# A helical minibinder against a type I restriction-modification specificity protein

The starting design was a 94-residue minibinder, modelled with its first and fourth helices lying against a largely helical surface of its target, a bacterial type I restriction modification DNA specificity domain-containing protein.

Target sequence: MGEWKKVRIGKIFHLEKGCLQSSKCIQGKYDFITAAKDWKTHNTYTHDCEAIVYAVAASGSLGQAHYINGKFIASDLCLILTEKDKTKYPINFLFYQIIFESLRDEVVSKTKTGTSKEAISQKNFSAYEIPYFSIDFQNANYQRLINAKKDNC

Starting binder sequence: SEEDFEDSEEDIDFAIELYKFQQRLRNGISAEDLRELERLAEKSSSRRRIAAVRKIESMLRAGKPNSEIRTLIARFILEFLPESHEREEAAARR

Here is the predicted structure of the unmutated complex.
Amino acid sequence: MGEWKKVRIGKIFHLEKGCLQSSKCIQGKYDFITAAKDWKTHNTYTHDCEAIVYAVAASGSLGQAHYINGKFIASDLCLILTEKDKTKYPINFLFYQIIFESLRDEVVSKTKTGTSKEAISQKNFSAYEIPYFSIDFQNANYQRLINAKKDNC
Amino acid sequence: SEEDFEDSEEDIDFAIELYKFQQRLRNGISAEDLRELERLAEKSSSRRRIAAVRKIESMLRAGKPNSEIRTLIARFILEFLPESHEREEAAARR
């Protein structure tokens, strides 16, 4: 069995904290990605790209990995993961959303801080090592994983 | 190399089924889910895949927290996804 390459999340993805508090949301036409499963809308956006939006606060939502390709704004309870280095670490975002879903319990356990109001430290998250698979492997296998996810429904 | 690629395909298929099981574990476990893992272990003939299924079953029977079981499953999923460099070389040689 081959071994996958472990690479720090912060070397694979550009990390940026979301900026919008839910209490300041103004319903509109753009996706407002919250830490929870259900998104809201907002009247402005900060990003127009493919991304993973990763919940780093609110203990019930820790480690929730949202996928978006389009115009959005993210909660200040989330980190926004975007492409950092297309040449060295190209990303299939659907593949990596599934990887983050699979690793959720371990990532949360290894990167969280605090005792009563637990949060994922951006420093710890950035330094956490995950497997990096070649872009060809990602592209060859993401559809089977998405189909497997759909079959569970 | 060709042998490595064929083993890799069977391992990837197994990893996909482990992922399906892991996701169902978040929503509860059915008797069908456990039987499916048992069928995969028998079909694979691989000692590694059989040992993985037996470990998962042991934790379920022991009543371990689902978060611990999901963590173990994640480690098996990664074990059965071959490293990208080896996979690319094996595929190129076919």

On the binder's helix 1, E9 and D13 formed salt bridges with target R144, while Y19 rested against target I98, L145 and K149 and hydrogen-bonded to target E101. On helix 4, R70 and R75 paired with target D105 and E106, while L78 and L81 together covered a nonpolar patch made of target P131, F133 and F137.

Nothing here was measured: the structures and the effects on binding alike are computed estimates, presumably reasonable ones. Each variant was made from the best design so far, called the working design, and compared with it. All mutations were in the binder.

1. Under L81→Y, predicted affinity for the target fell sharply. The leucine on helix 4 had sat against target F133 and F137, and with tyrosine there the binder could not be placed reliably. A larger ring with a polar hydroxyl probably did not fit against the two phenylalanines. The starting design was retained.

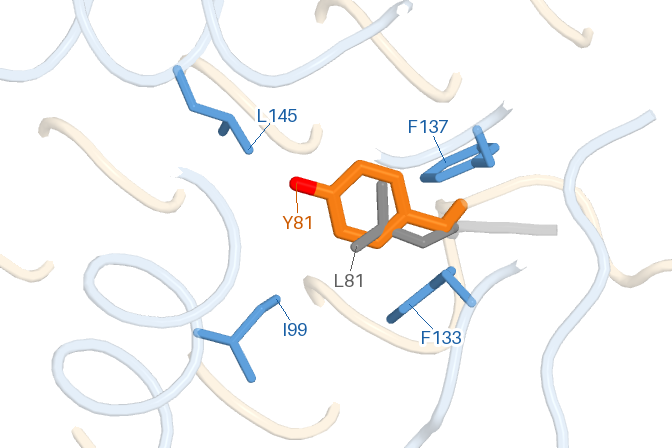
L81→Y beside target I99, F133, F137 and L145, with the old side chain gray, the new one orange and target residues blue. Only one of the repeated predictions is pictured each time, with dashes for its possible hydrogen bonds; some don't hold up in repeat predictions, and the text doesn't count them.

2. Following Q23→R, the binder was predicted to bind more tightly. The glutamine on helix 1 had only grazed target E101 and N152. Arginine formed a salt bridge with E101 and lay along target K149 and N152. Its reach and positive charge apparently gained more than was lost by approaching the like-charged K149. This became the working design.

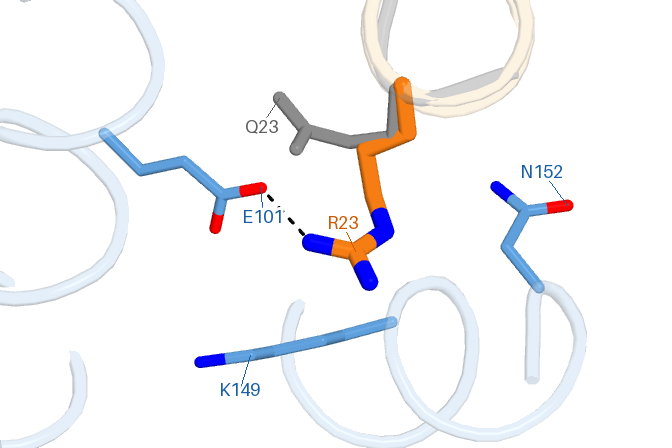
Q23→R with target E101, K149 and N152.

3. For L78→M, the predicted binding outlook was positive. Leucine on helix 4 had contacted target P131 and F133 and made a backbone hydrogen bond to target W4. Methionine kept the nonpolar contacts and also packed against target W4, I99 and L103, suggesting that a longer, flexible chain followed this surface better. Although binder R24 lost its hydrogen bond to target N152, the mutation was carried forward.

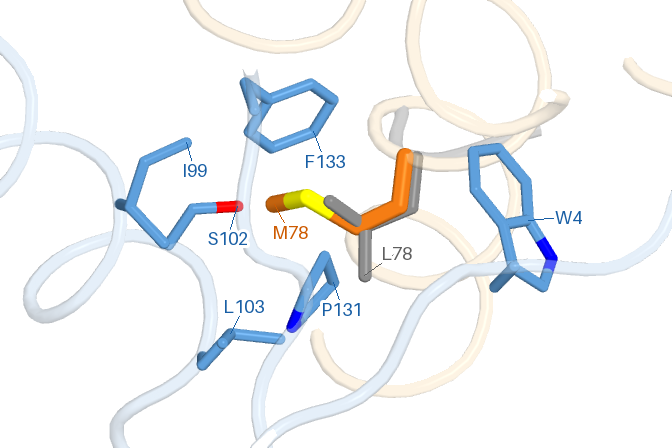
L78→M among target W4, I99, S102, L103, P131 and F133.

4. F5→R was evaluated, and the variant was predicted to bind about as strongly as the working design. Neither side chain made a lasting target contact from this position early in helix 1, which probably explains why so large a chemical change mattered so little. It was not adopted.

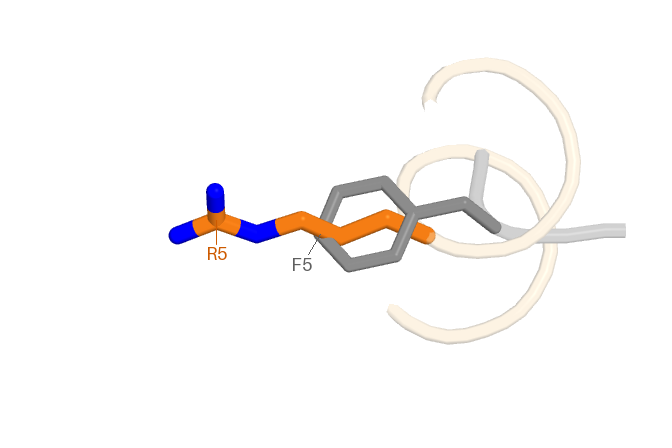
F5→R, with no target residue near enough to be drawn.

5. One would expect the variant with D13→Q and A74→G to bind more tightly than the working design. On helix 1, glutamine replaced the aspartate's salt bridge to target R144 with a hydrogen bond. On helix 4, alanine had rested on target L103, whereas glycine only brushed it and target S102. Binder Q22 also lost a hydrogen bond to S102. These contacts did not explain the gain, and neither mutation was tested alone. Both were kept.

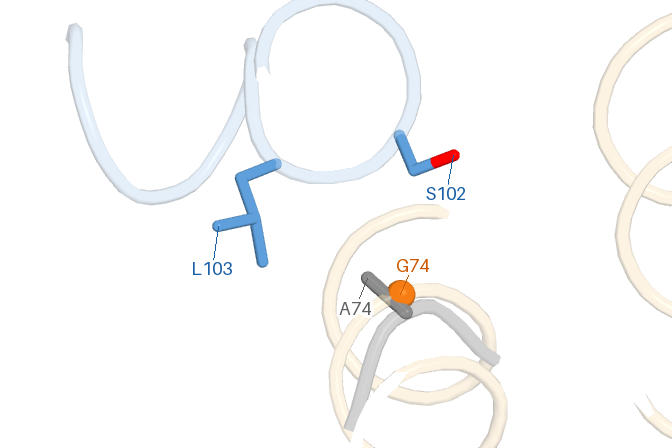
A74→G beside target S102 and L103.

6. The binder with E9→P and R75→I was a much weaker predicted hit than the working design. The mutations removed a salt bridge from each helix, to target R144 and E106 respectively, and no dependable bound arrangement emerged. Proline may also have distorted helix 1, but the two mutations' effects could not be separated. Both were discarded.

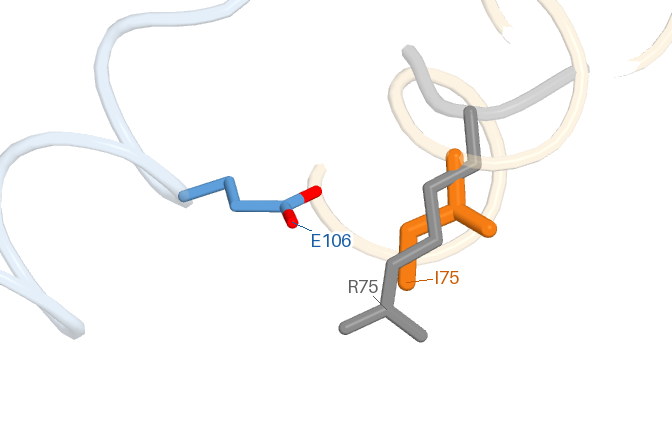
R75→I next to target E106.

7. Under E9→Y and Q22→H, computed affinity dropped steeply. These helix 1 positions had supplied a salt bridge to target R144 and a hydrogen bond to the backbone of target S102. The binder now sat differently, with Y9 against target I98, L145 and E101, and H22 against target W4. The new tyrosine had thus taken up partners of binder Y19, perhaps encouraging a poorer arrangement once the two polar links were gone. Neither mutation was kept.

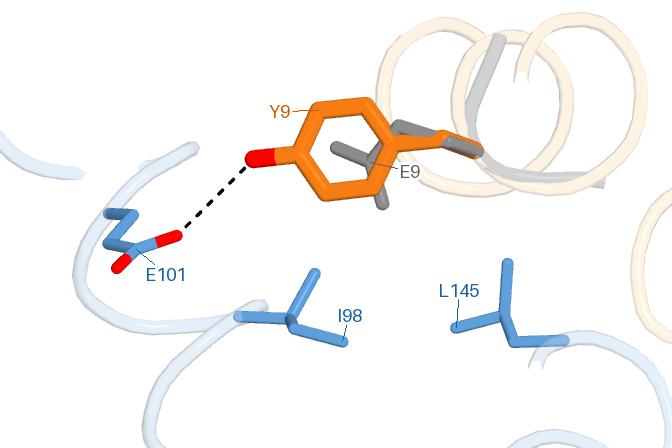
E9→Y with target I98, E101 and L145, the old binder superimposed on the new pose.

8. Following I12→V and Q22→K, both on helix 1, the binder was predicted to bind far less tightly. Valine still touched target F137, as isoleucine had. Lysine moved the hydrogen bond from the backbone of target S102 to that of target E101 and added a salt bridge to target D105. Further away, binder M78 lost its hold on target W4, which binder E86 now touched. The contacts offered no clear reason for so large a loss, and the working design stood.

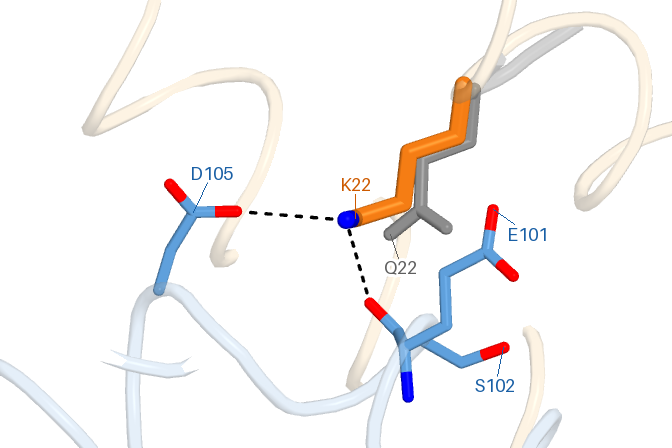
Q22→K with target E101, S102 and D105.

9. For I16→Y with E83→V, the predicted binding outlook was strongly negative. Isoleucine on helix 1 had leaned on target R144, whereas tyrosine leaned on target L145. On helix 4, glutamate had hardly reached target S134 and F137, while valine met target W4, K5 and F133. The bulky tyrosine may have disturbed the seating of helix 1, though it was not tested alone. The pair was dropped.

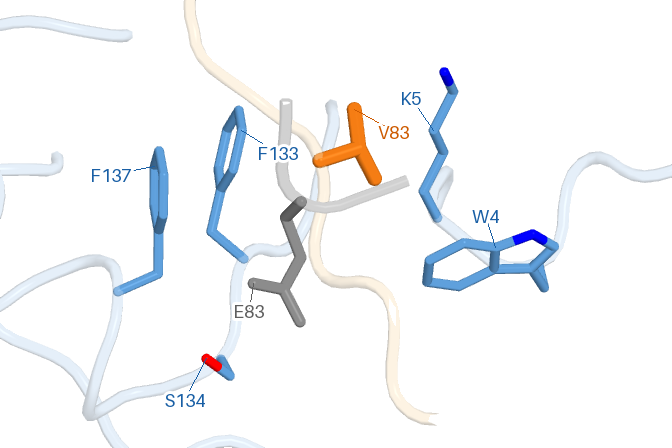
E83→V with target W4, K5, F133, S134 and F137.

10. E83→L and E88→N were evaluated together, and predicted binding was about as strong as before. Both lay late in helix 4. Leucine gained contacts with target K5 and F133, while position 88 had no steady partner in either the working design or the variant. The gains may have been offset as binder K20 lost its backbone hydrogen bond to target N152 and binder M78 left target W4. Neither mutation was adopted.

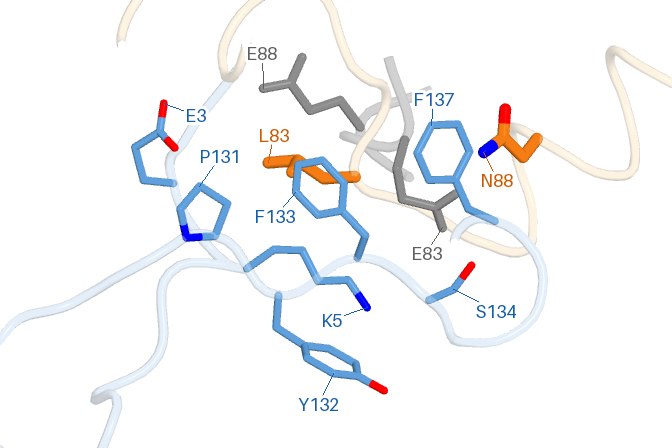
E83→L and E88→N with target residues including K5, F133, S134 and F137.

11. One would expect the variant with I16→L and L81→N to bind far more weakly than the working design. I16 had packed against target R144, and L81 against target F133 and F137, but the variant had no convincing docked position. Polar asparagine would be a poor partner for those rings, consistent with the sensitivity of position 81 in variant 1, although the altered branching at 16 may have contributed. Both were rejected.

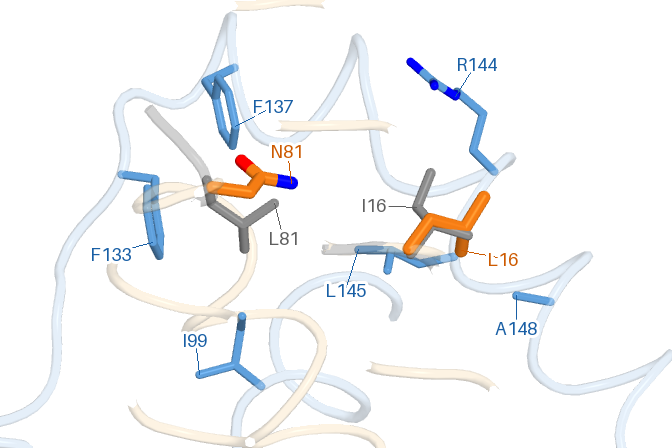
L81→N and I16→L, laid onto the earlier design's pose, with target residues including F133, F137, R144 and L145.

12. The binder with I77→V and E83→L was a predicted hit comparable to the working design. On helix 4, either side chain at 77 only skimmed target S102, and L83 this time found no stable contact. Binder Q22 regained a hydrogen bond to S102, while binder M78 lost its backbone bond to target W4. Both mutated positions seemed peripheral, and the working design was unchanged.

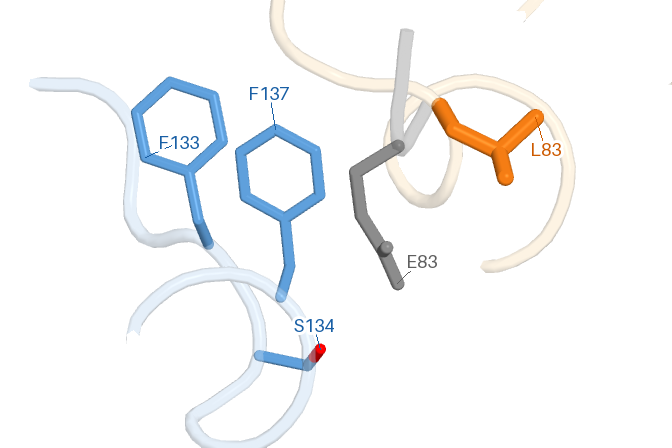
E83→L near target F133, S134 and F137.

13. Under L81→E and E83→A, predicted affinity fell a long way. No trustworthy complex was obtained. E83 had made little contact and had tolerated leucine, so the likelier cause was the charge introduced where L81 had covered target F133 and F137. Burying a carboxylate against nonpolar rings is generally costly. Neither mutation was carried forward.

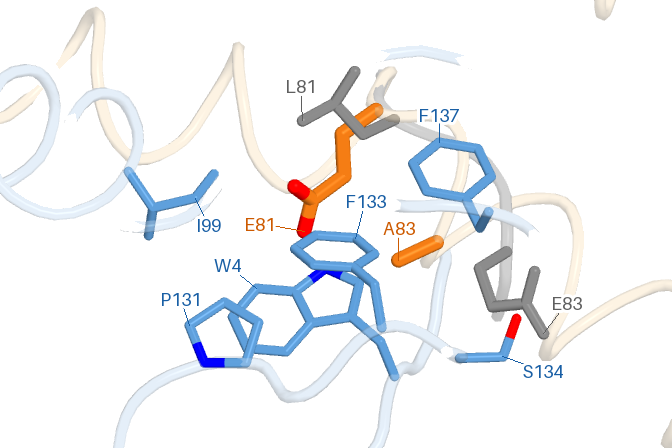
L81→E and E83→A, laid onto the earlier design's pose, with target residues including I99, F133, S134 and F137.

14. Following R24→M and E83→S, the binder was expected to bind about as tightly as the working design. Methionine on helix 1 only grazed target N152, as arginine had, and serine gave up the glutamate's marginal contacts with target S134 and F137. Binder P82 gained contact with target F133, while binder M78 stopped packing against target W4. Neither original charge appeared to matter much, and the variant was set aside.

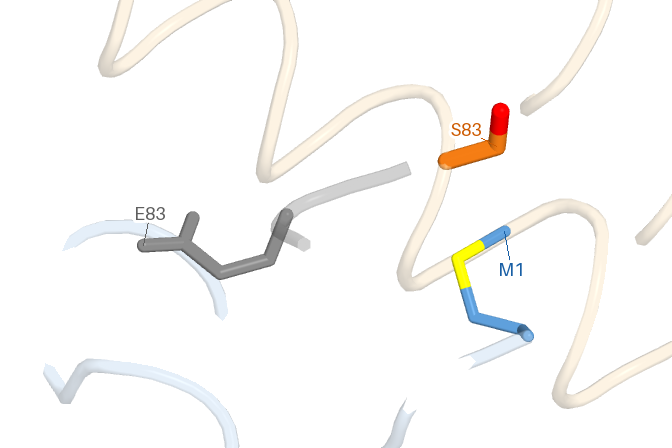
E83→S with target M1, the old binder superimposed on the new pose.

15. For K20→M with S84→H, the computed binding outlook was strongly negative. Methionine on helix 1 kept the lysine's contact with target A148 but not its backbone hydrogen bond to target N152. Histidine on helix 4 met target K5, Y132, F133 and S134, where serine had had no regular partner. Meanwhile binder Y19 lost packing against target E101 and A148, so the new contacts may have come at the expense of helix 1's fit. Both mutations were dropped.

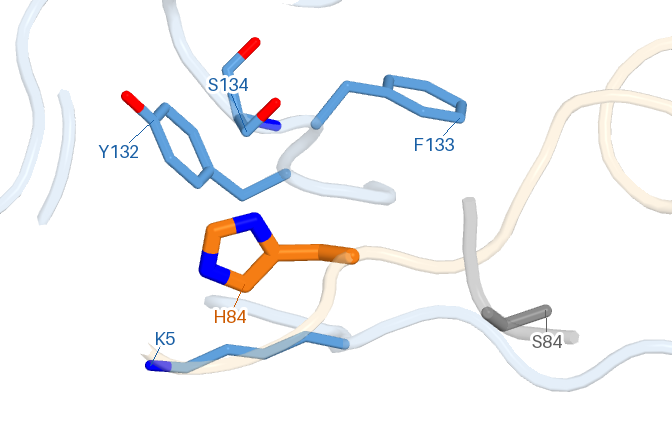
S84→H with target K5, Y132, F133 and S134, the old binder superimposed on the new pose.

16. P82→I and E86→N were evaluated, and the variant was predicted to bind more strongly than the working design. Proline on helix 4 had scarcely touched target F137, whereas isoleucine settled against target P131 and F133. Position 86 had no steady contact before or after. Binder I77 and S84 gained contacts with target S102 and F137 respectively, though binder M78 lost target W4. Better nonpolar coverage and removal of a helical proline were plausible causes, but the mutations were not tested separately. Both were kept.

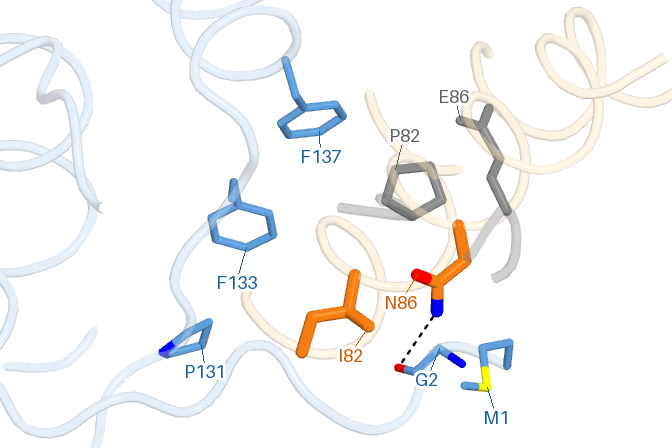
P82→I and E86→N with target M1, G2, P131, F133 and F137.

Variant 16 was the best design overall, carrying D13→Q, Q23→R, A74→G, L78→M, P82→I and E86→N. It was predicted to bind far better than the starting design, and its interface was modelled with confidence.

Final binder sequence: SEEDFEDSEEDIQFAIELYKFQRRLRNGISAEDLRELERLAEKSSSRRRIAAVRKIESMLRAGKPNSEIRTLIGRFIMEFLIESHNREEAAARR

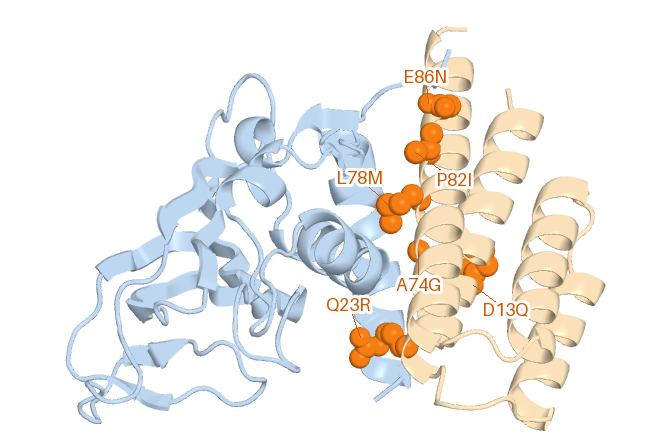
The whole final complex, with the target pale blue, the binder pale orange and side chains that differ from the start as orange spheres.

Taken together, the predictions favored a binder that covered the target's I99, L103, P131, F133 and F137 with nonpolar side chains from helix 4. That meant flexible methionine at 78, leucine at 81 and, on less direct evidence, isoleucine at 82. In the final model, binder H85 extended this patch and hydrogen-bonded to target K5 and the backbone of target S134, while binder R70 and R75 paired with the acidic target D105 and E106.

On helix 1, the predictions favored arginine at 23, opposite target E101. The best design also retained E9 against target R144, Q22 against target S102, and I12, I16, Y19 and K20 along the target helix running from N141 to N152, although none of these was tested singly.

The clearest thing to avoid was a bulky, polar or charged replacement for binder L81. Paired mutations involving binder positions 9, 16 or 22 also repeatedly gave much weaker predicted binding, as did the pair at 20 and 84, whereas some substitutions at 5, 24, 77, 83 and 88 made little difference. Extra contacts alone were a poor guide, and the predictions favored additions that left both helices seated on the target.